The target was a transposase from Cytophagales, possibly a single domain of that protein. Its site combined helix, strand and loop, offering a nanobody acidic side chains, exposed hydrophobic groups and a loop arginine.

Target sequence: MFDGASFPKALDEQTFESWLENGRHSRIPFNFLLILWDDIEGEYEPVYVSEREEIHKYDRYTNTPGRQLLVAAYDLYSESRLV

Starting nanobody: EVQLVESGGGLVQAGDSLRLSCTASGRRASRANVAWFRQAPGKEREFVSVILLINGATDYADSVRGRFSISADSAKNTVYLQMNSLKPEDTAVYYCAVGNFGNVRGIDLPNTYDHWGQGTQVTVSS

In silico complex, binder last:
């Protein structure tokens, strides 16, 4: 379960693990899992990207009122947290 | 809710090009996975191409890779499928479909898409 200061609510481990597995088994060769918080729906949403440089594009969502916030980013395979 | 309107189908000769359009609307249309599937008579729907609108990633079935190109115009809420070097085996009804952007594992599977257009006929004569 993920419930650190940067997470608006707890994210259970089974959900996180399923998102990792989904990204690892995509036809598109993604390398990173981003976790966004949807302020409107009150839920986390996974976003997958292939290049590390793409991660910073999602910082724009933190600057859009009532939209999504980048909460965390992980390497899909090592599970190292990057953000 | 999401509404899908397809257009651009027709009868063409082998080697010709066509561009299909799919206009999507709805609360999360700008973040959707938008795919094209096709179905020839008596066959299952076959994956053609997908664009993940949230990040711009694309994918293609091997049978169309290099000939077809998927793109989006966010100002018009429209996804295009440019079909070049058409072959008689491309003859089918082409469907636009919309699914949740988090569904990246099964982007080539029809059951990961919640909303479907009416279909547009593409006929390629030899």
């Amino acid at each position: 379960m993920f419930d650190g200061a940067s997470f608006p609510k707890a994210l259970d481990e089974q959900t996180f693990e399923s998102w990792l597995e989904n990204g690892r088994h995509s036809r598109i060769p993604f390398n990173f899992l981003l976790i966004l918080w949807d302020d409107i729906e009150g839920e986390y949403e996974p976003v997958y990207v292939s290049e590390r440089e793409e991660i910073h594009k999602y910082d724009r969502y933190t600057n859009t009122p009532g939209r999504q916030l980048l909460v965390a980013a992980y390497d899909l395979y090592s599970e190292s947290r990057l953000v | 809710e999401v509404q899908l309107v397809e257009s651009g189908g027709g009868l063409v000769q082998a080697g010709d090009s066509l561009r299909l359009s799919c206009t999507a609307s709805g609360r999360r249309a700008s973040r959707a996975n938008v795919a094209w599937f096709r179905q020839a008579p008596g066959k299952e729907r076959e994956f053609v191409s997908v664009i993940l609108l949230i990040n711009g990633a694309t994918d293609y079935a091997d049978s169309v890779r290099g000939r077809f190109s998927i793109s989006a115009d966010s100002a018009k809420n429209t996804v295009y499928l440019q079909m070049n070097s058409l072959k008689p085996e491309d003859t089918a009804v082409y469907y636009c479909a919309v699914g949740n952007f988090g569904n990246v594992r099964g982007i080539d599977l029809p059951n990961t898409y919640d909303h479907w257009g009416q279909g547009t006929q593409v006929t390629v004569s030899s």

All structures and binding effects described here came from prediction, not laboratory measurement. Numbering is sequential along each chain and follows no antibody scheme. Mutations were always in the nanobody, and each variant was built on and compared with the working design, the best obtained up to that point.

The first variant was Arg31Lys/Arg105Pro. Arg31 in CDR1 formed a salt bridge with target Glu45 and a hydrogen bond to target Gln68, while Arg105 in CDR3 packed against target Asn22 and His25. The substitutions sharply reduced predicted affinity, leaving no reliable pose. Lysine preserves charge, so proline's restriction of the backbone was the likelier cause.

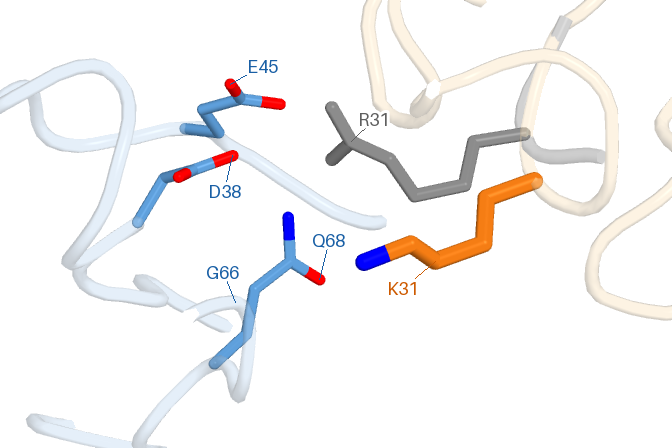
Arg31Lys near target Asp38, Glu45 and Gln68, with the old side chain gray, the new one orange and target residues blue. The close-ups each come from a single predicted structure, whose polar contacts are dashed; only those that persist from model to model count as bonds in the text.

Val104Glu/Asp108Tyr altered two CDR3 residues. Val104 lay against target Asn22, Ser26, Phe30 and Tyr48, with a backbone hydrogen bond to Ser26, and Asp108 paired with target Arg27. Computed affinity turned out far lower, with no dependable placement. Both a charge beside aromatic rings and the loss of an ion pair could have been costly.

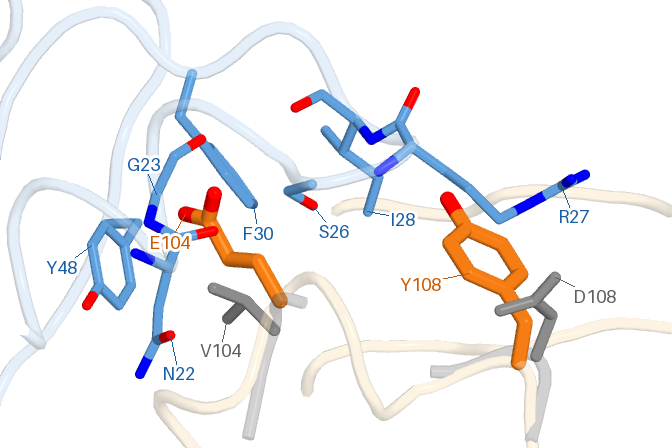
Val104Glu/Asp108Tyr laid onto the earlier pose, near target Arg27, Phe30 and Tyr48.

Ile54Leu/Asp59Arg lay in CDR2. Ile54 touched target Val47 and made a backbone hydrogen bond to target Tyr58; Asp59 rested against target Arg27 and Ile28, forming a salt bridge with the former. For this variant, modelled binding was much weaker and the pose uncertain. Arginine facing arginine would plausibly have turned attraction into repulsion.

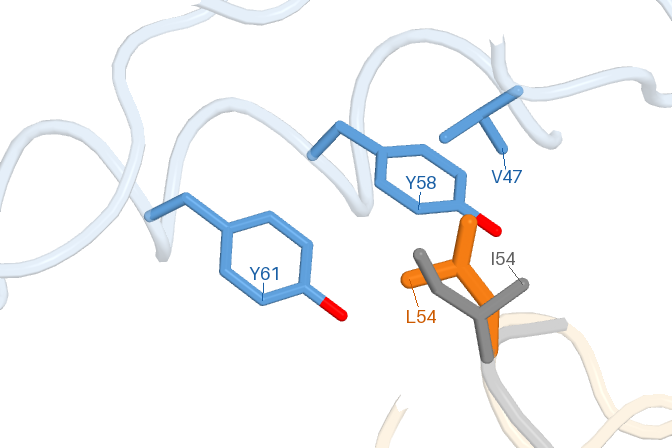
Ile54Leu laid onto the earlier pose, near target Val47 and Tyr58.

Arg28Lys/Arg31Asn/Val104Tyr combined the central valine with two CDR1 arginines, of which Arg28 bridged to target Asp38, Glu41 and Glu45, and Arg31 to Glu45. The combination greatly weakened predicted binding. No credible complex emerged, perhaps because asparagine removed a charge facing the acidic patch or tyrosine overfilled the valine's space.

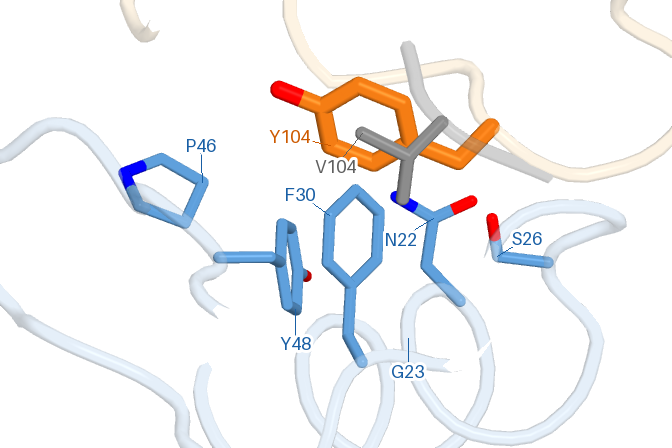
Val104Tyr among target Asn22, Ser26, Phe30 and Tyr48.

Arg27Lys/Ile54Pro changed the nanobody's own Arg27, which had no persistent contact, and the isoleucine beside target Val47. The model indicated looser binding than for the working design. Lys27 likewise found no partner. Pro54 kept the hydrogen bond to target Tyr58 but lost Val47, and nanobody Asp59 stopped packing against target Arg27, suggesting a less snug CDR2.

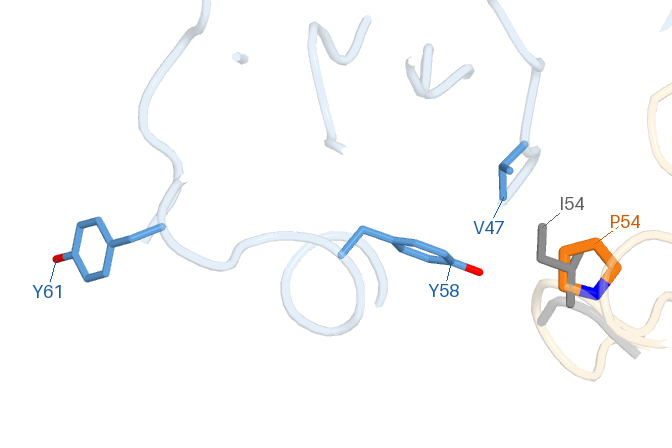
Ile54Pro near target Val47 and Tyr58.

Leu52Trp/Ala57Met enlarged two CDR2 residues that shared target Ile28 and Phe30. The change badly hurt computed binding, and the nanobody could not be placed reliably. Although both replacements were hydrophobic, this surface probably lacked room for their combined bulk.

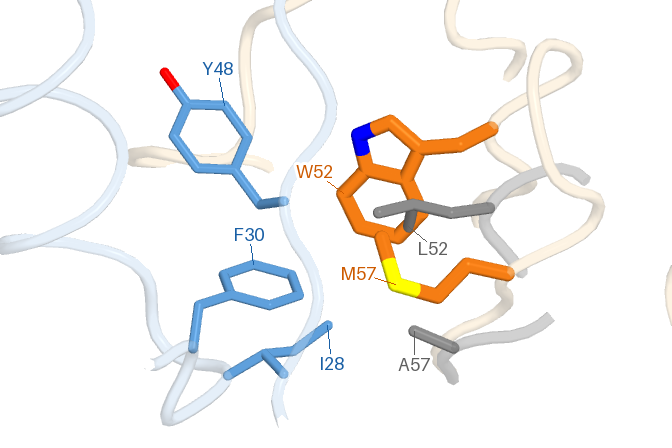
Leu52Trp/Ala57Met near target Ile28, Phe30 and Tyr48.

Leu52Phe/Asp108Tyr replaced the same leucine and the CDR3 aspartate paired with target Arg27. The substitutions greatly reduced modelled affinity and gave no trustworthy pose. Asp108Tyr had now appeared in two such variants, casting suspicion on the lost salt bridge, although crowding by phenylalanine was also possible.

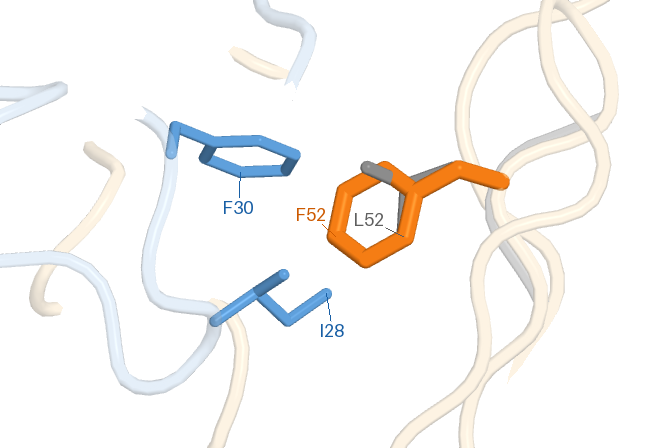
Leu52Phe laid onto the earlier pose, near target Ile28 and Phe30.

Ile54Phe/Asn55Leu/Arg105Asp altered the residues touching target Val47, hydrogen-bonding to the backbone of target Tyr48, and lying against target Asn22 and His25, respectively. Predicted affinity turned out far lower. Phe54 packed against target Val47 and Tyr58 but lost its hydrogen bond, and Leu55 met target Phe30, which nanobody Leu52 and Ala57 no longer touched. The CDR3 backbone gained hydrogen bonds to target Asn22, but these apparently could not offset the disturbance in CDR2.

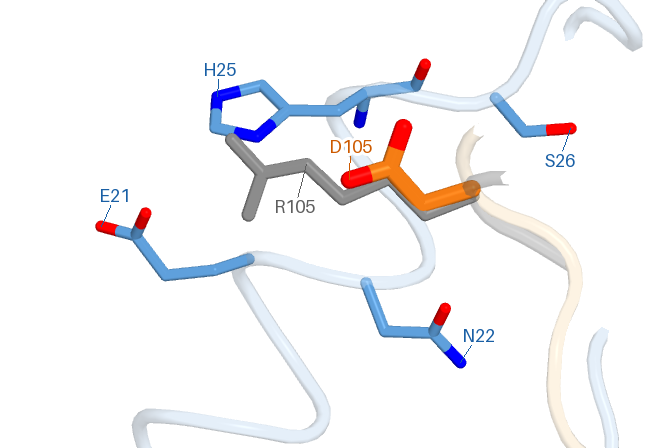
Arg105Asp near target Glu21, Asn22 and His25.

Leu52Ile/Asp59Glu conservatively changed the leucine on target Ile28 and Phe30 and the aspartate paired with target Arg27. Computed binding held about steady, and the working design was retained. Glu59 preserved the salt bridge, while Ile52 kept only Phe30 and nanobody Val104 lost its packing against target Asn22. Similar size and charge appeared sufficient here.

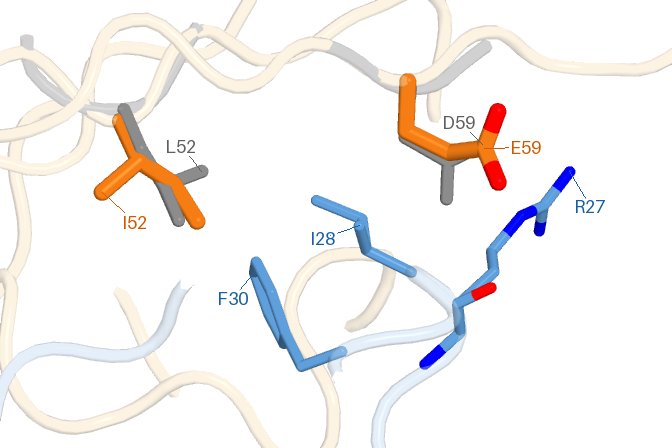
Leu52Ile/Asp59Glu near target Arg27, Ile28 and Phe30.

Asn55Ser/Arg105Ala shortened the side chains that bonded to the backbone of target Tyr48 and leaned on target Asn22 and His25. The pair improved predicted binding and became the working design. Ser55 only grazed the target, whereas Ala105 kept both contacts and joined nanobody Gly102 and Val104 in backbone hydrogen bonds to Asn22. Smaller side chains may have eased the fit; the bonds alone were no explanation, having also formed in the variant containing Asp105.

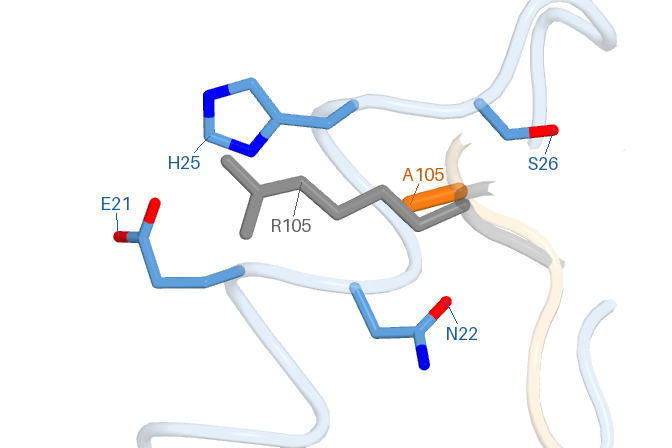
Arg105Ala near target Asn22, His25 and Ser26.

Arg31Lys/Ala32Met changed the arginine contacting target Glu45 and Gln68 and a neighbor with no lasting contact. The model suggested tighter binding, and both mutations were carried forward. Lys31 bridged to target Asp38 as well as Glu45, and nanobody Arg28 gained a bridge to Asp38, so better charge pairing was a plausible cause. Met32 made no steady target contact, but an indirect contribution could not be excluded. The result also pointed to proline as the trouble in the first variant.

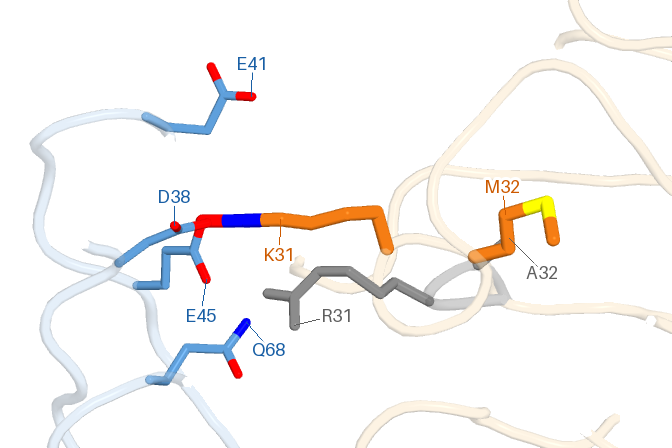
Arg31Lys/Ala32Met near target Asp38, Glu41 and Glu45.

Ser55Thr/Val104Lys replaced a serine skimming target Val47, Tyr48 and Tyr58, and the valine beside target Phe30 and Tyr48. The change severely hurt modelled binding, with no convincing pose. Lysine, like glutamate before it, was probably ill suited to the partly aromatic surroundings of position 104.

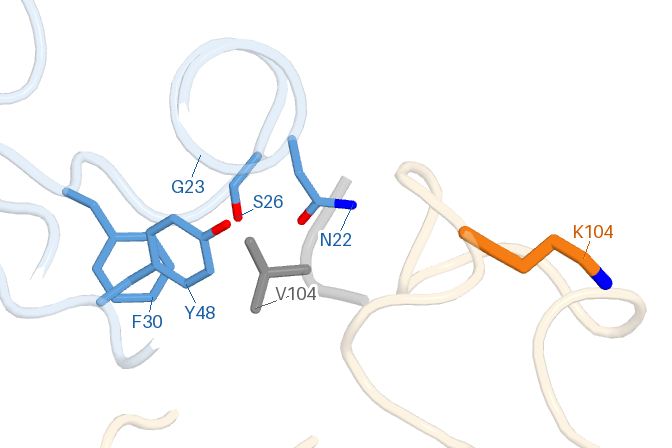
Val104Lys laid onto the earlier pose, near target Ser26, Phe30 and Tyr48.

Leu52Tyr/Ile54Thr added hydroxyl groups at the positions facing target Ile28, Phe30 and Val47. The substitutions strongly reduced predicted affinity. Tyr52 still touched Ile28 and Phe30, while Thr54 kept its backbone bond to target Tyr58 but lost Val47. Poorer hydrophobic fit may have outweighed new contacts from nanobody Arg28 to target Glu41 and Glu45.

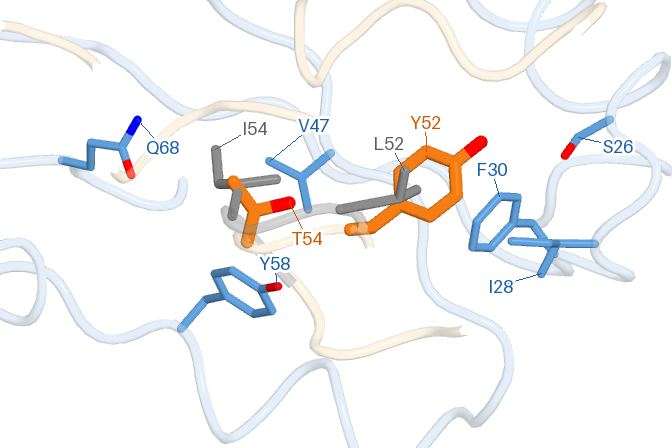
Leu52Tyr/Ile54Thr near target Ile28, Phe30, Val47 and Tyr58.

Leu52His/Val104Ala altered two residues that converged on target Phe30. Computed affinity turned out much lower, and no pose was well supported. A polar ring and a shortened side chain would each be expected to cover that phenylalanine less effectively.

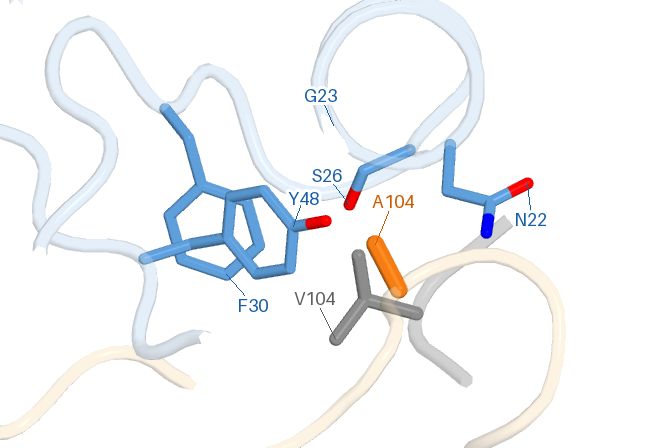
Val104Ala near target Ser26, Phe30 and Tyr48.

Ser30Tyr/Ser55Ala/Ala105Lys changed serines lightly touching target Gln68 and the region around target Tyr48, together with the alanine against target Asn22 and His25. For this variant, predicted binding was weaker. Tyr30 and Ala55 made only glancing contacts. Salt bridges formed from Lys105 to target Glu21 and from nanobody Arg27 to target Glu41, while nanobody Arg28 lost target Asp38. These contacts did not clearly explain the decline.

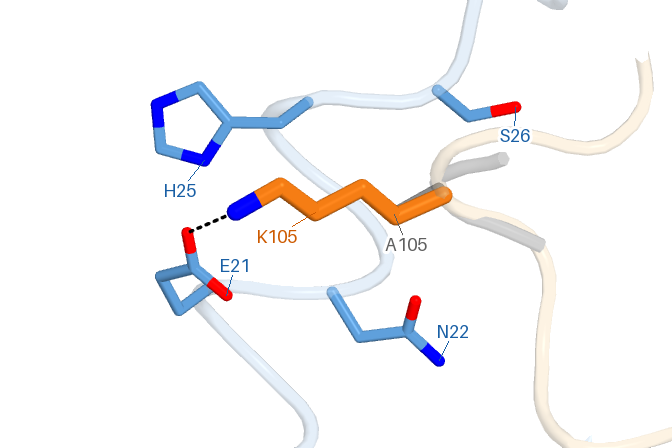
Ala105Lys near target Glu21, Asn22 and His25.

Phe101Pro/Asn103Asp/Ile107Tyr lay entirely in CDR3, where Phe101 packed against target Glu45, Asn103 brushed target Asn22, and Ile107 touched target Ile28. The trio improved modelled binding and became the working design. Tyr107 spanned target Arg27 and Ile28, while Pro101 and Asp103 made little contact. Nanobody Arg27 paired with target Glu41, and nanobody Arg28 switched from target Asp38 to Glu43, although Leu52 lost target Ile28 and Ile54 lost its hydrogen bond. The tyrosine's broad face may have helped, but its effect was not isolated.

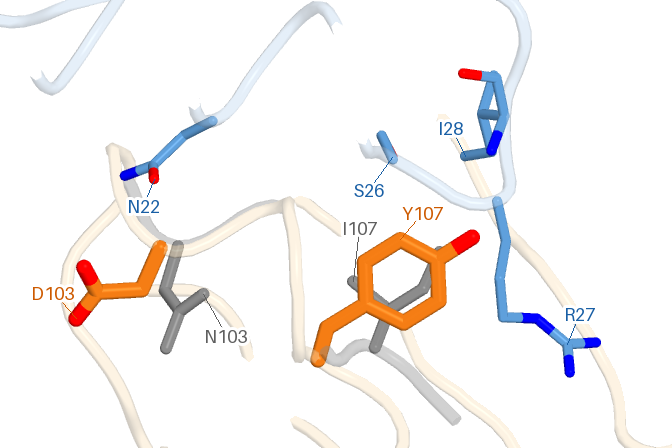
Asn103Asp/Ile107Tyr near target Asn22, Arg27 and Ile28.

Arg28Gly/Thr58Ile removed the arginine paired with target Glu43 and replaced a CDR2 threonine at the edge of target Ile28. Predicted binding was essentially indistinguishable from that of the working design, which was kept. Gly28 had no persistent contact and Ile58 remained peripheral. The salt bridge seemed dispensable, perhaps because nanobody Lys31 also engaged Glu43.

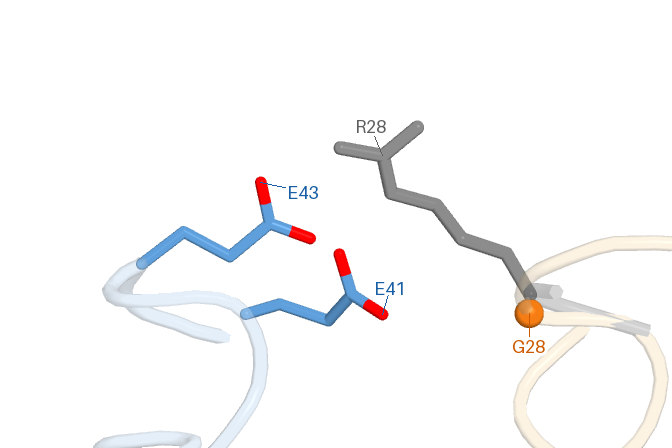
Arg28Gly near target Glu41 and Glu43.

Ser55Phe/Gly102Lys enlarged the serine near target Val47 and Tyr48 and the CDR3 glycine whose backbone bonded to target Asn22. The change hurt computed binding greatly. Phe55 packed against Val47 and Tyr48, and Lys102 reached target Glu43 and Pro46. However, position 102 lost its bond to Asn22, and nanobody Arg27 and Arg28 lost their salt bridges, suggesting that the added bulk displaced existing interactions.

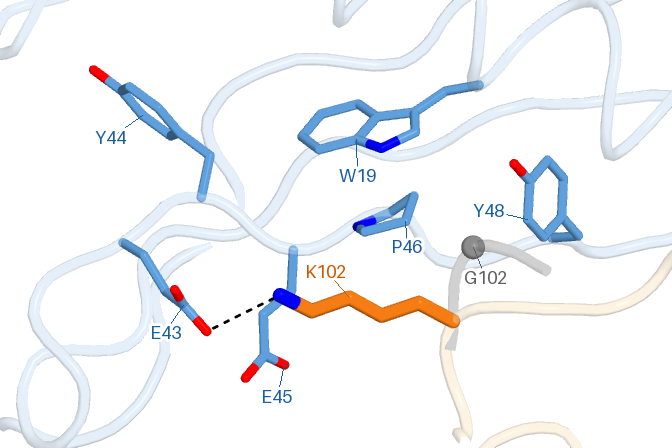
Gly102Lys near target Trp19, Glu43 and Pro46.

The best design overall carried Arg31Lys/Ala32Met/Asn55Ser/Phe101Pro/Asn103Asp/Arg105Ala/Ile107Tyr. It was predicted to bind far better than the starting nanobody, with a confidently modelled interface.

Final nanobody: EVQLVESGGGLVQAGDSLRLSCTASGRRASKMNVAWFRQAPGKEREFVSVILLISGATDYADSVRGRFSISADSAKNTVYLQMNSLKPEDTAVYYCAVGNPGDVAGYDLPNTYDHWGQGTQVTVSS

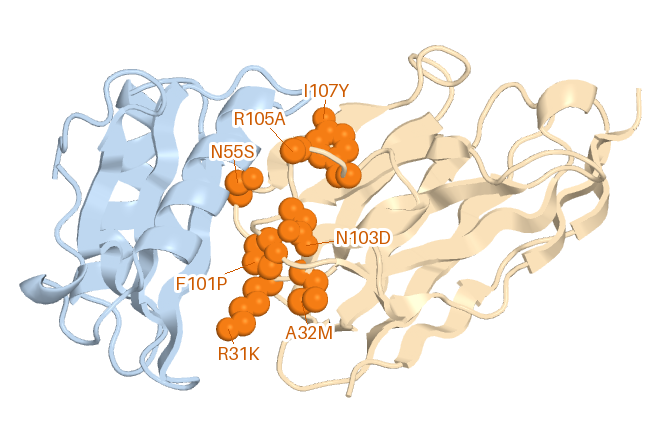
The final complex, with the target pale blue, the nanobody pale orange and side chains differing from the start as orange spheres.

Because mutations always came in groups, the preferences at individual positions remained inferences. The predictions favored a hydrophobic center of moderately sized aliphatic side chains: nanobody Val104 against target Phe30 and Tyr48, leucine or isoleucine at position 52 against Phe30, and Ile54 against target Val47. Variants with rings at position 52, or any tested replacement at 54 or 104, were all predicted to bind less well.

Around this center, the predictions favored complementary charges. Target Arg27 was best served by acidic residues at nanobody positions 59 and 108, with Tyr107 alongside. The acidic patch of target Asp38, Glu41, Glu43 and Glu45 suited a basic CDR1, notably Lys31, although nanobody Arg28 appeared expendable. Small residues were favored at Ser55, and at Gly102 and Ala105 beside target Asn22. The changes to avoid were charge or bulk at position 104, loss of the acids facing target Arg27, proline at 105, and large side chains at 55 or 102, where new contacts came with the loss of established ones.